Researcher: The target is a PemK-like protein from Bacillota, with this sequence: MISINEDRKKLMDDILTLQQKELEACDDLRALYISMLNHHNHHNDHSCTEKGVDIRVGDICYIDFGNAFIEEIGFQHFGLILSLCKNKAYVVPMSGNERAYAQAYSKDTLNGKKHLMRLEKVGRMKKRSVLFINDSKWINTARVIDVKGHLKRDSQVFREIMTRVKDMIS

The starting minibinder is: MTDDEARRELRKLLLDALMEGAWTWDQALDDVIAYAREDGLPDEFITIARRLIDEARAKGRSPARLAFSL

Predicted structure:
Amino acid sequence: MISINEDRKKLMDDILTLQQKELEACDDLRALYISMLNHHNHHNDHSCTEKGVDIRVGDICYIDFGNAFIEEIGFQHFGLILSLCKNKAYVVPMSGNERAYAQAYSKDTLNGKKHLMRLEKVGRMKKRSVLFINDSKWINTARVIDVKGHLKRDSQVFREIMTRVKDMIS
Amino acid sequence: MTDDEARRELRKLLLDALMEGAWTWDQALDDVIAYAREDGLPDEFITIARRLIDEARAKGRSPARLAFSL
Repeated sequence: MISINEDRKKLMDDILTLQQKELEACDDLRALYISMLNHHNHHNDHSCTEKGVDIRVGDICYIDFGNAFIEEIGFQHFGLILSLCKNKAYVVPMSGNERAYAQAYSKDTLNGKKHLMRLEKVGRMKKRSVLFINDSKWINTARVIDVKGHLKRDSQVFREIMTRVKDMIS
Repeated sequence: MTDDEARRELRKLLLDALMEGAWTWDQALDDVIAYAREDGLPDEFITIARRLIDEARAKGRSPARLAFSL
């Protein structure tokens, strides 16, 4: 029979062993480190306002999405703010991945993937992007690291993004 | 310039430096000063930022660790 203290110590040792294996297997230790820092410093913040960051609908933000499973957007990516409710934002993750951009649906690529939408450069962003429509989600805004651009919500592009998101969940 | 205002500006400049690949203080310091001048920040900012950076370095804290604590 293992005592409660021995059980707790054994669990902590097992966790540390698993964490060590995850660190050794991690392809991007800098992205992991930034995610750990953001969580360590801000996981108890109610919103991005407590970390001195103000956001609005249409902002393109640098966001820490944290650990991801395969085919999920993880760690730091840009994201478009579609909606704000209390301390949460509904966001669409973005990537500069050229392969995903090439595969995305458009009027010129009718066989393209409809969960991917192309977005041309916005503001001071250096690259064109692809929106991952099926990875849209509510997040605590404390995940937001910085604001990098803005897409006006009365623009044709913003309205199309909203339509694509709504269609994905209907 | 208040201390809170300087903290927020330093955070932004450190994050910009990190995104450009400046992960050590030797890499980041020149970038932070250059960015501050491009943004037109006053000399008072430089004084406050140097103090905050010196405090972080004395504690062995990286630019990233300081940026996320500001």

Modeller: All the structures and binding effects we discuss are computed rather than measured.

Researcher: In the binder's fourth helix, Arg65 rests on target Leu37, while Phe68 packs against target Ile34, Leu37, Asn38 and Ile145. Is Arg65→Ile + Phe68→Met likely to strengthen binding?

Modeller: No, it probably weakens it, and no reliable pose emerges. Flexible methionine may fill that largely hydrophobic patch less well than a ring.

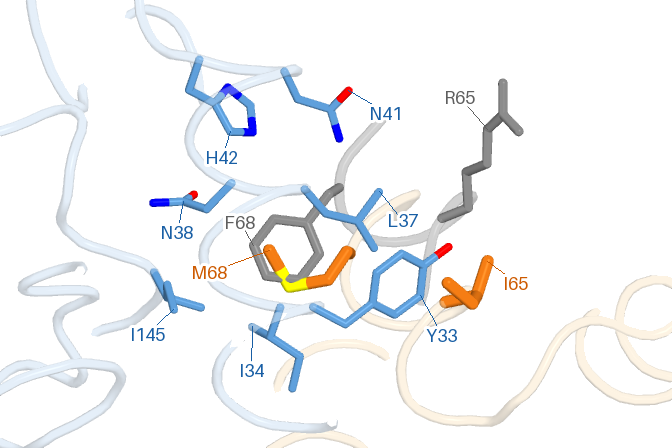
Arg65→Ile + Phe68→Met near target Ile34, Leu37 and Ile145, with old side chains gray, new ones orange and target residues blue. The close-ups each come from a single predicted structure, whose polar contacts are dashed; only those that persist from model to model count as bonds in the text.

Researcher: Binder Arg8 grazes target Gly52, loop residue Ser62 hydrogen-bonds to target Tyr33, and Ala64 brushes target Tyr33, Ile34 and Leu37. Does Arg8→Ala + Ser62→Gln + Ala64→Arg improve recognition?

Modeller: No, predicted recognition worsens sharply, and the binder's placement becomes uncertain. A long, charged arginine may suit that hydrophobic surface poorly.

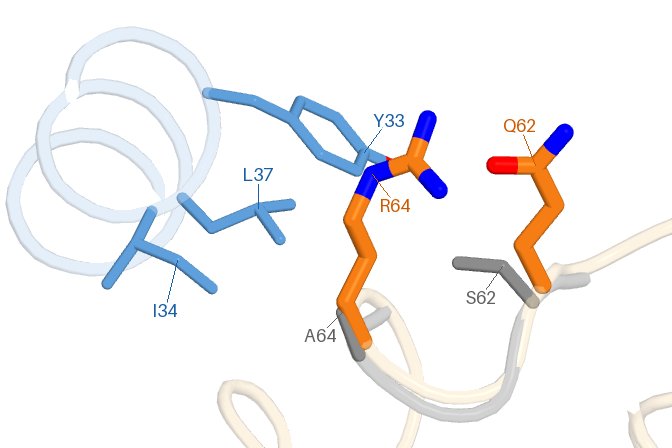
Ser62→Gln + Ala64→Arg overlaid on the baseline pose, beside target Tyr33, Ile34 and Leu37.

Researcher: Binder Ala64 and Arg65 both reach target Leu37. How does Ala64→Gly + Arg65→Glu compare with the baseline?

Modeller: It is predicted to bind more weakly, with no dependable pose. Glycine removes a small contact and could loosen the helix.

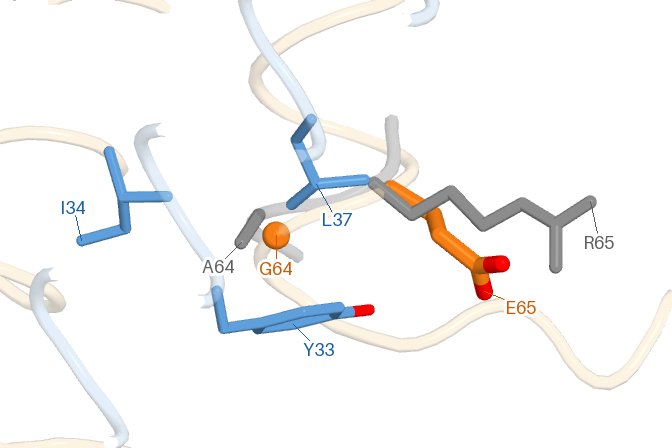
Ala64→Gly + Arg65→Glu near target Tyr33, Ile34 and Leu37.

Researcher: Met19, in the binder's first helix, touches target Tyr62, Phe78 and Lys148, and Phe68 covers the target's Leu37 patch. Would Met19→Phe + Phe68→Gln raise or lower binding?

Modeller: Most likely lower it greatly. The complex cannot be placed with confidence, perhaps because polar glutamine replaces a well-packed ring.

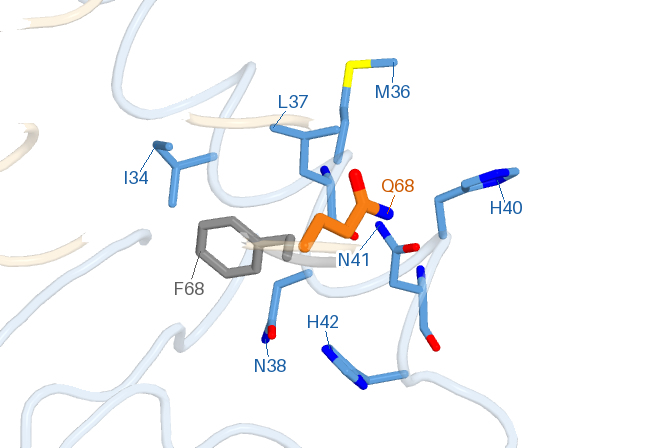
Phe68→Gln overlaid on the baseline pose, near target Ile34, Leu37 and Asn38.

Researcher: Binder Ser62 and Ala64 both border target Tyr33. Is Ser62→Tyr + Ala64→Val likely to strengthen binding?

Modeller: Yes, likely, and this becomes the baseline. Both new side chains pack against target Tyr33, and the valine also meets target Leu37. Added hydrophobic contact plausibly outweighs the serine's lost hydrogen bond.

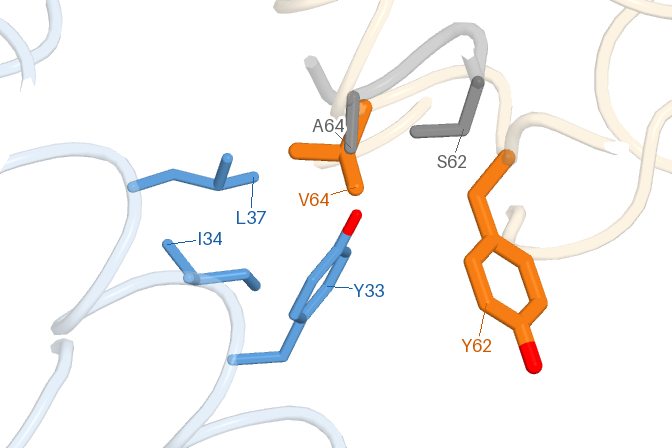
Ser62→Tyr + Ala64→Val beside target Tyr33, Ile34 and Leu37.

Researcher: Binder Leu15 lies on target Ile145, and Met19 now touches target Tyr62, Phe78 and Asp146. Does Leu15→Lys + Met19→Phe improve recognition?

Modeller: No, predicted recognition worsens. The lysine still reaches target Ile145 and the phenylalanine both target rings, but the binder shifts and its Tyr62 leaves target Tyr33. The added charge or bulk may disturb the fit.

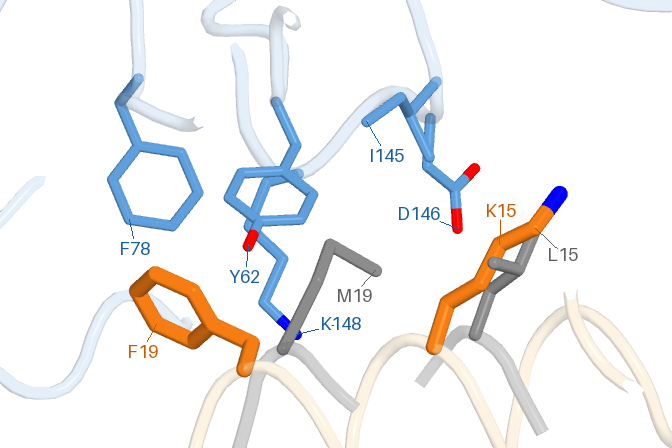
Leu15→Lys + Met19→Phe near target Tyr62, Phe78 and Ile145.

Researcher: With binder Met19 against those rings and Arg65 on target Leu37, how does Met19→Ile + Arg65→Asp compare?

Modeller: It is predicted to bind more tightly, so both mutations stay. The isoleucine packs only on target Tyr62, while the aspartate touches and hydrogen-bonds to target Tyr33. Binder Asp16 also regains a salt bridge to target Lys148. Compact side chains may seat the helices better.

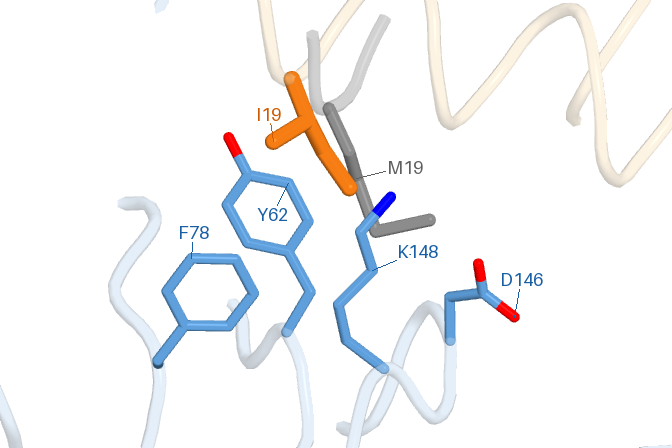
Met19→Ile near target Tyr62, Phe78, Asp146 and Lys148.

Researcher: In the binder's loops, Trp23 lies against target Arg30, Tyr33 and Ile34, and Tyr62 against target Tyr33. Would Trp23→Arg + Tyr62→Val raise or lower binding?

Modeller: Lower it substantially, in all likelihood, and no trustworthy pose remains. Two aromatic contacts go at once, and the arginine might repel target Arg30.

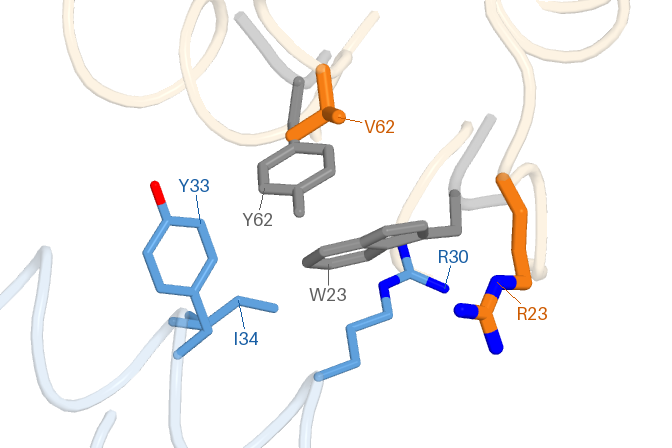
Trp23→Arg + Tyr62→Val near target Arg30, Tyr33 and Ile34.

Researcher: Binder Asp16 pairs with target Lys148, Glu20 touches target Lys126, and Tyr62 meets target Tyr33. Is Asp16→Ser + Glu20→Gln + Tyr62→Val likely to strengthen binding?

Modeller: No, it probably weakens it. The serine hydrogen-bonds to target Lys148 and the glutamine to target Tyr62, but the valine finds no steady partner. The pose shifts, and binder Arg11 loses its hydrogen bond to target Ile145's backbone. The new bonds apparently cannot repay these losses.

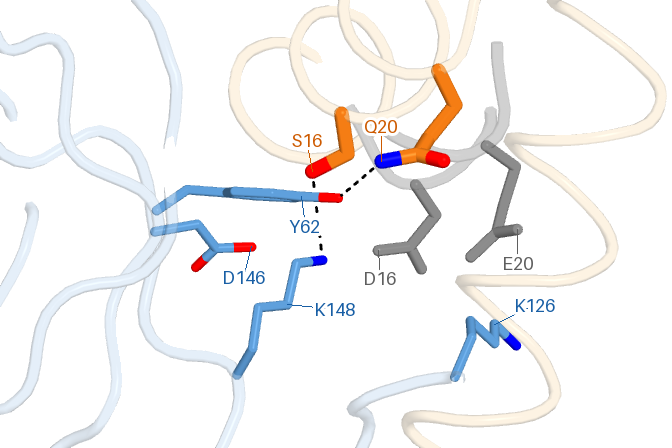
Asp16→Ser + Glu20→Gln near target Tyr62, Lys126 and Lys148.

Researcher: Binder Asp65 bonds to target Tyr33, and Phe68 spans target Ile34, Leu37, Asn38, His42 and Ile145. Does Asp65→Glu + Phe68→Gln improve recognition?

Modeller: No, predicted recognition is far worse. The glutamate keeps the hydrogen bond, but the glutamine only touches target Leu37 and bonds to target His42. Losing the ring's broad packing seems the larger cost.

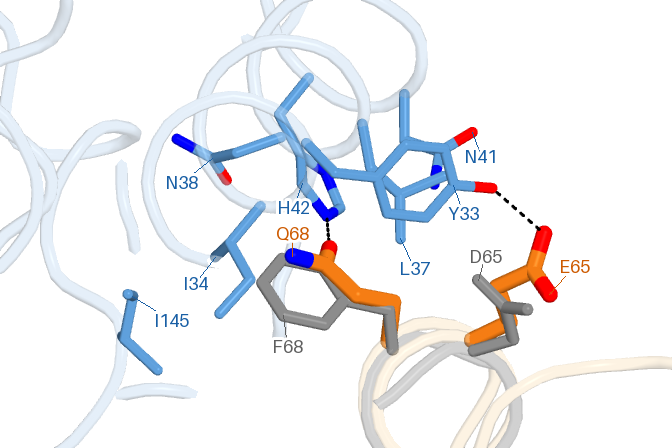
Asp65→Glu + Phe68→Gln near target Tyr33, Leu37, His42 and Ile145.

Researcher: Binder Ile19 touches target Tyr62, and Val64 touches target Tyr33 and Leu37. How does Ile19→Tyr + Val64→Ile compare?

Modeller: It is expected to bind more weakly, although both residues gain contacts, including a hydrogen bond from the tyrosine to target Asp146. Binder Phe68 loses target Ile34 and His42, and binder Trp23 loses target Tyr33, so the extra bulk may displace useful neighbours.

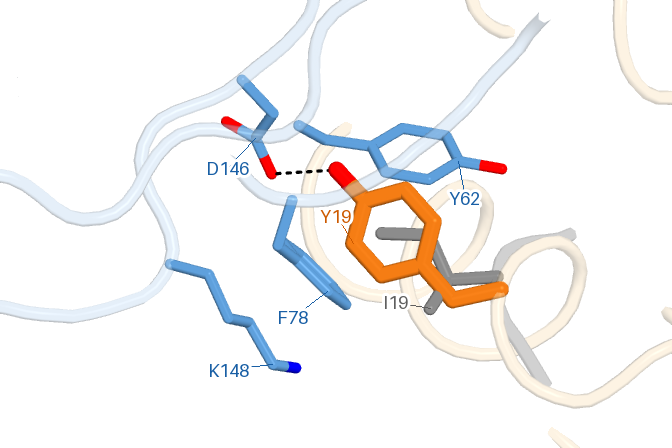
Ile19→Tyr near target Tyr62, Phe78, Asp146 and Lys148.

Researcher: Binder Arg11 bonds to target Ile145's backbone, Glu20 touches target Lys126, and Asp39, in the second helix, grazes target Arg124. Would Arg11→Leu + Glu20→Ser + Asp39→Arg raise or lower binding?

Modeller: Most likely lower it sharply, with no credible pose. Leucine's side chain cannot hydrogen-bond, and the new arginine could repel target Arg124.

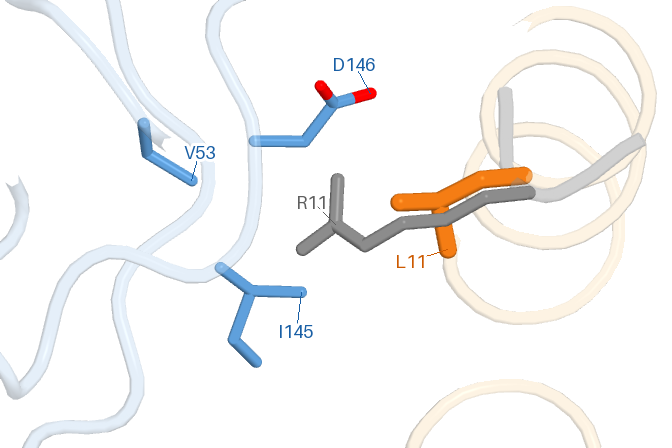
Arg11→Leu overlaid on the baseline pose, near target Val53, Ile145 and Asp146.

Researcher: Binder Arg11 holds that backbone, while Asp16 pairs with target Lys148 but sits near the like-charged target Asp146. Is Arg11→Leu + Asp16→Gln likely to strengthen binding?

Modeller: No, it probably weakens it greatly, and the pose is unresolved. Relieving the repulsion seems poor compensation for removing two polar anchors.

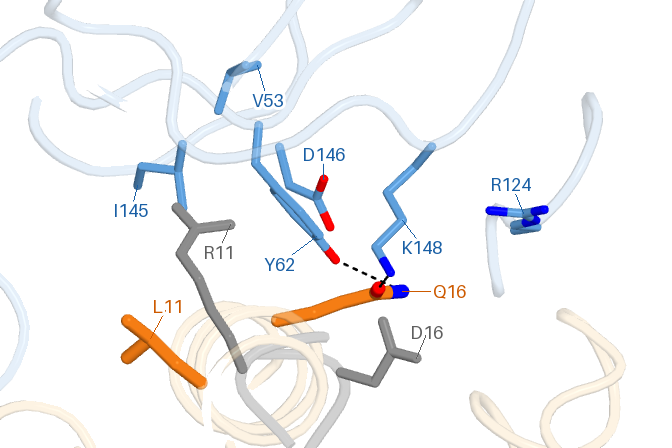
Arg11→Leu + Asp16→Gln near target Ile145, Asp146 and Lys148.

Researcher: Binder Glu20 touches target Lys126, while Ile53, in the third helix, has no steady target contact. Does Glu20→Trp + Ile53→Phe improve recognition?

Modeller: Yes, predicted recognition improves, giving a new baseline. The tryptophan spreads across target Phe78, Met125, Lys126 and Lys127, while the phenylalanine stays off the interface. Binder Arg11 and Asp39 gain salt bridges to target Asp146 and Arg124, respectively. The broad ring plausibly helps, though it is never tested alone.

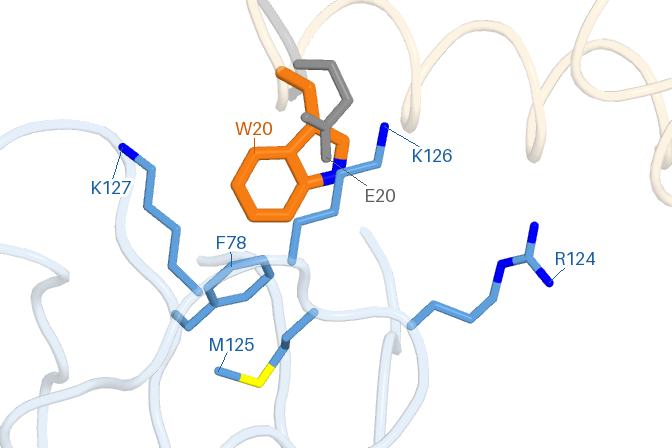
Glu20→Trp beside target Phe78, Met125, Lys126 and Lys127.

Researcher: Binder Arg11 now holds target Ile145 and Asp146, Asp16 pairs with target Arg124 and Lys148, and Trp20 covers the target's Met125 loop. How does Arg11→Ile + Asp16→Phe + Trp20→Asp compare?

Modeller: It is predicted to bind far more weakly, without a convincing pose. Stripping both charge pairing and aromatic packing from one helix is the likely cause.

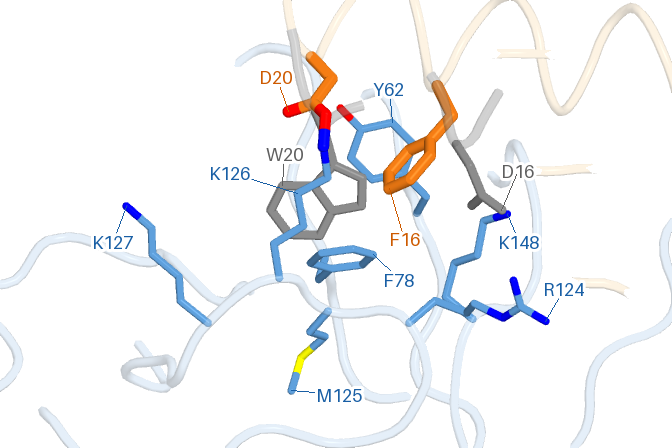
Asp16→Phe + Trp20→Asp near target Phe78, Arg124, Lys126 and Lys148.

Researcher: Binder Leu15 packs against target Ile145 and Asp146, and Val64 against target Tyr33, Ile34 and Leu37. Would Leu15→Ile + Val64→Leu raise or lower binding?

Modeller: Lower it, most likely. Both keep their partners, but binder Phe68 loses target Ile34 and Ile145. Shape seems to matter here as well as hydrophobicity.

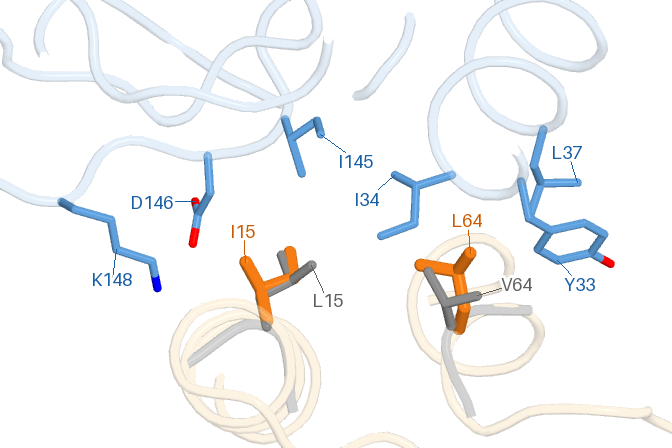
Leu15→Ile + Val64→Leu near target Tyr33, Ile34, Leu37 and Ile145.

Researcher: Binder Lys12 bonds through its backbone to target Lys148, while Asp31 and Gly60 lack steady target contacts. Is Lys12→Ser + Asp31→Glu + Gly60→Glu likely to strengthen binding?

Modeller: Yes, likely, and all three are kept. The serine retains the backbone bond and adds a side-chain one to target Lys148, while removing a positive charge beside it. Neither glutamate contacts the target steadily, so their contribution is unclear.

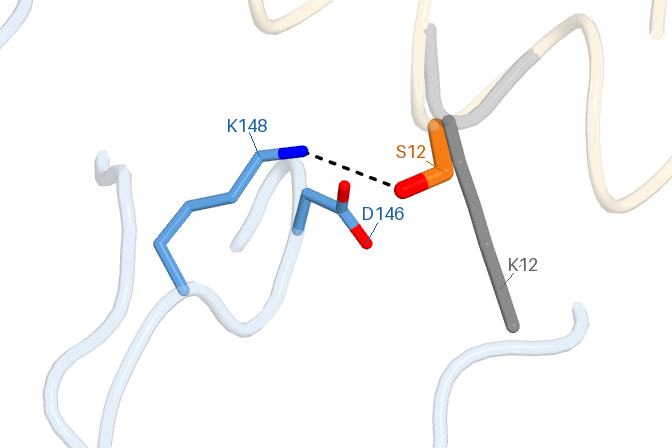
Lys12→Ser beside target Asp146 and Lys148.

Researcher: Binder Arg11 holds target Ile145 and Asp146, Ser12 bonds to target Lys148, and Trp23 rests on target Arg30 and Ile34. Does Arg11→Asn + Ser12→Pro + Trp23→Tyr improve recognition?

Modeller: No, predicted recognition falls steeply. The asparagine makes no lasting contact, the proline keeps only the backbone bond, and the tyrosine reaches only target Arg30. Shorter reach probably hurts, and proline may strain the helix.

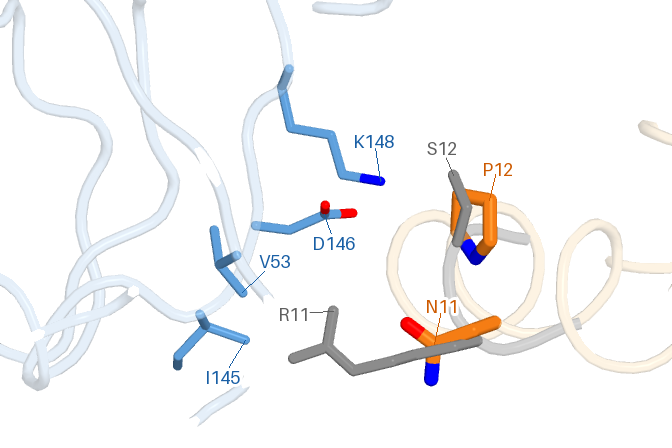
Arg11→Asn + Ser12→Pro near target Ile145, Asp146 and Lys148.

Researcher: Which design comes out best?

Modeller: The baseline that gained Ser12, which has a confidently modelled interface and is predicted to bind far better than the start: MTDDEARRELRSLLLDALIWGAWTWDQALDEVIAYAREDGLPDEFITIARRLFDEARAKERYPVDLAFSL

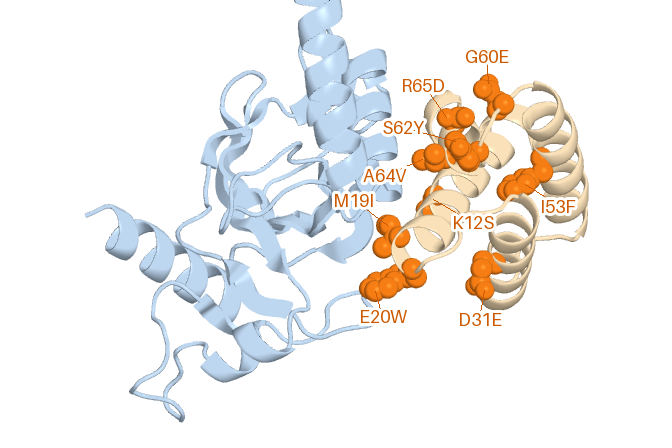
The final complex, with the target pale blue, the binder pale orange and side chains that differ from the start as orange spheres.

Researcher: What does this target want from a binder?

Modeller: Mutations came in groups, so individual roles are inferences. Along the target's Ile145 to Lys148 stretch, the predictions favor binder Arg11 for its backbone bond and salt bridge, Leu15 for packing, and Ser12 and Asp16 as partners for target Lys148. Nearby, they favor a compact hydrophobic residue at binder position 19, a broad ring at 20 against target Phe78 and Met125, and an acid at 39 facing target Arg124.

On the target helix bearing Tyr33, Ile34 and Leu37, they favor aromatic residues at binder positions 23, 62 and 68, valine at 64, and a short hydrogen-bonding aspartate at 65. They argue against replacing binder Arg11, Trp23 or Phe68, putting a ring at 19, or going larger than valine at 64, where a side chain can gain contacts while its neighbours lose theirs.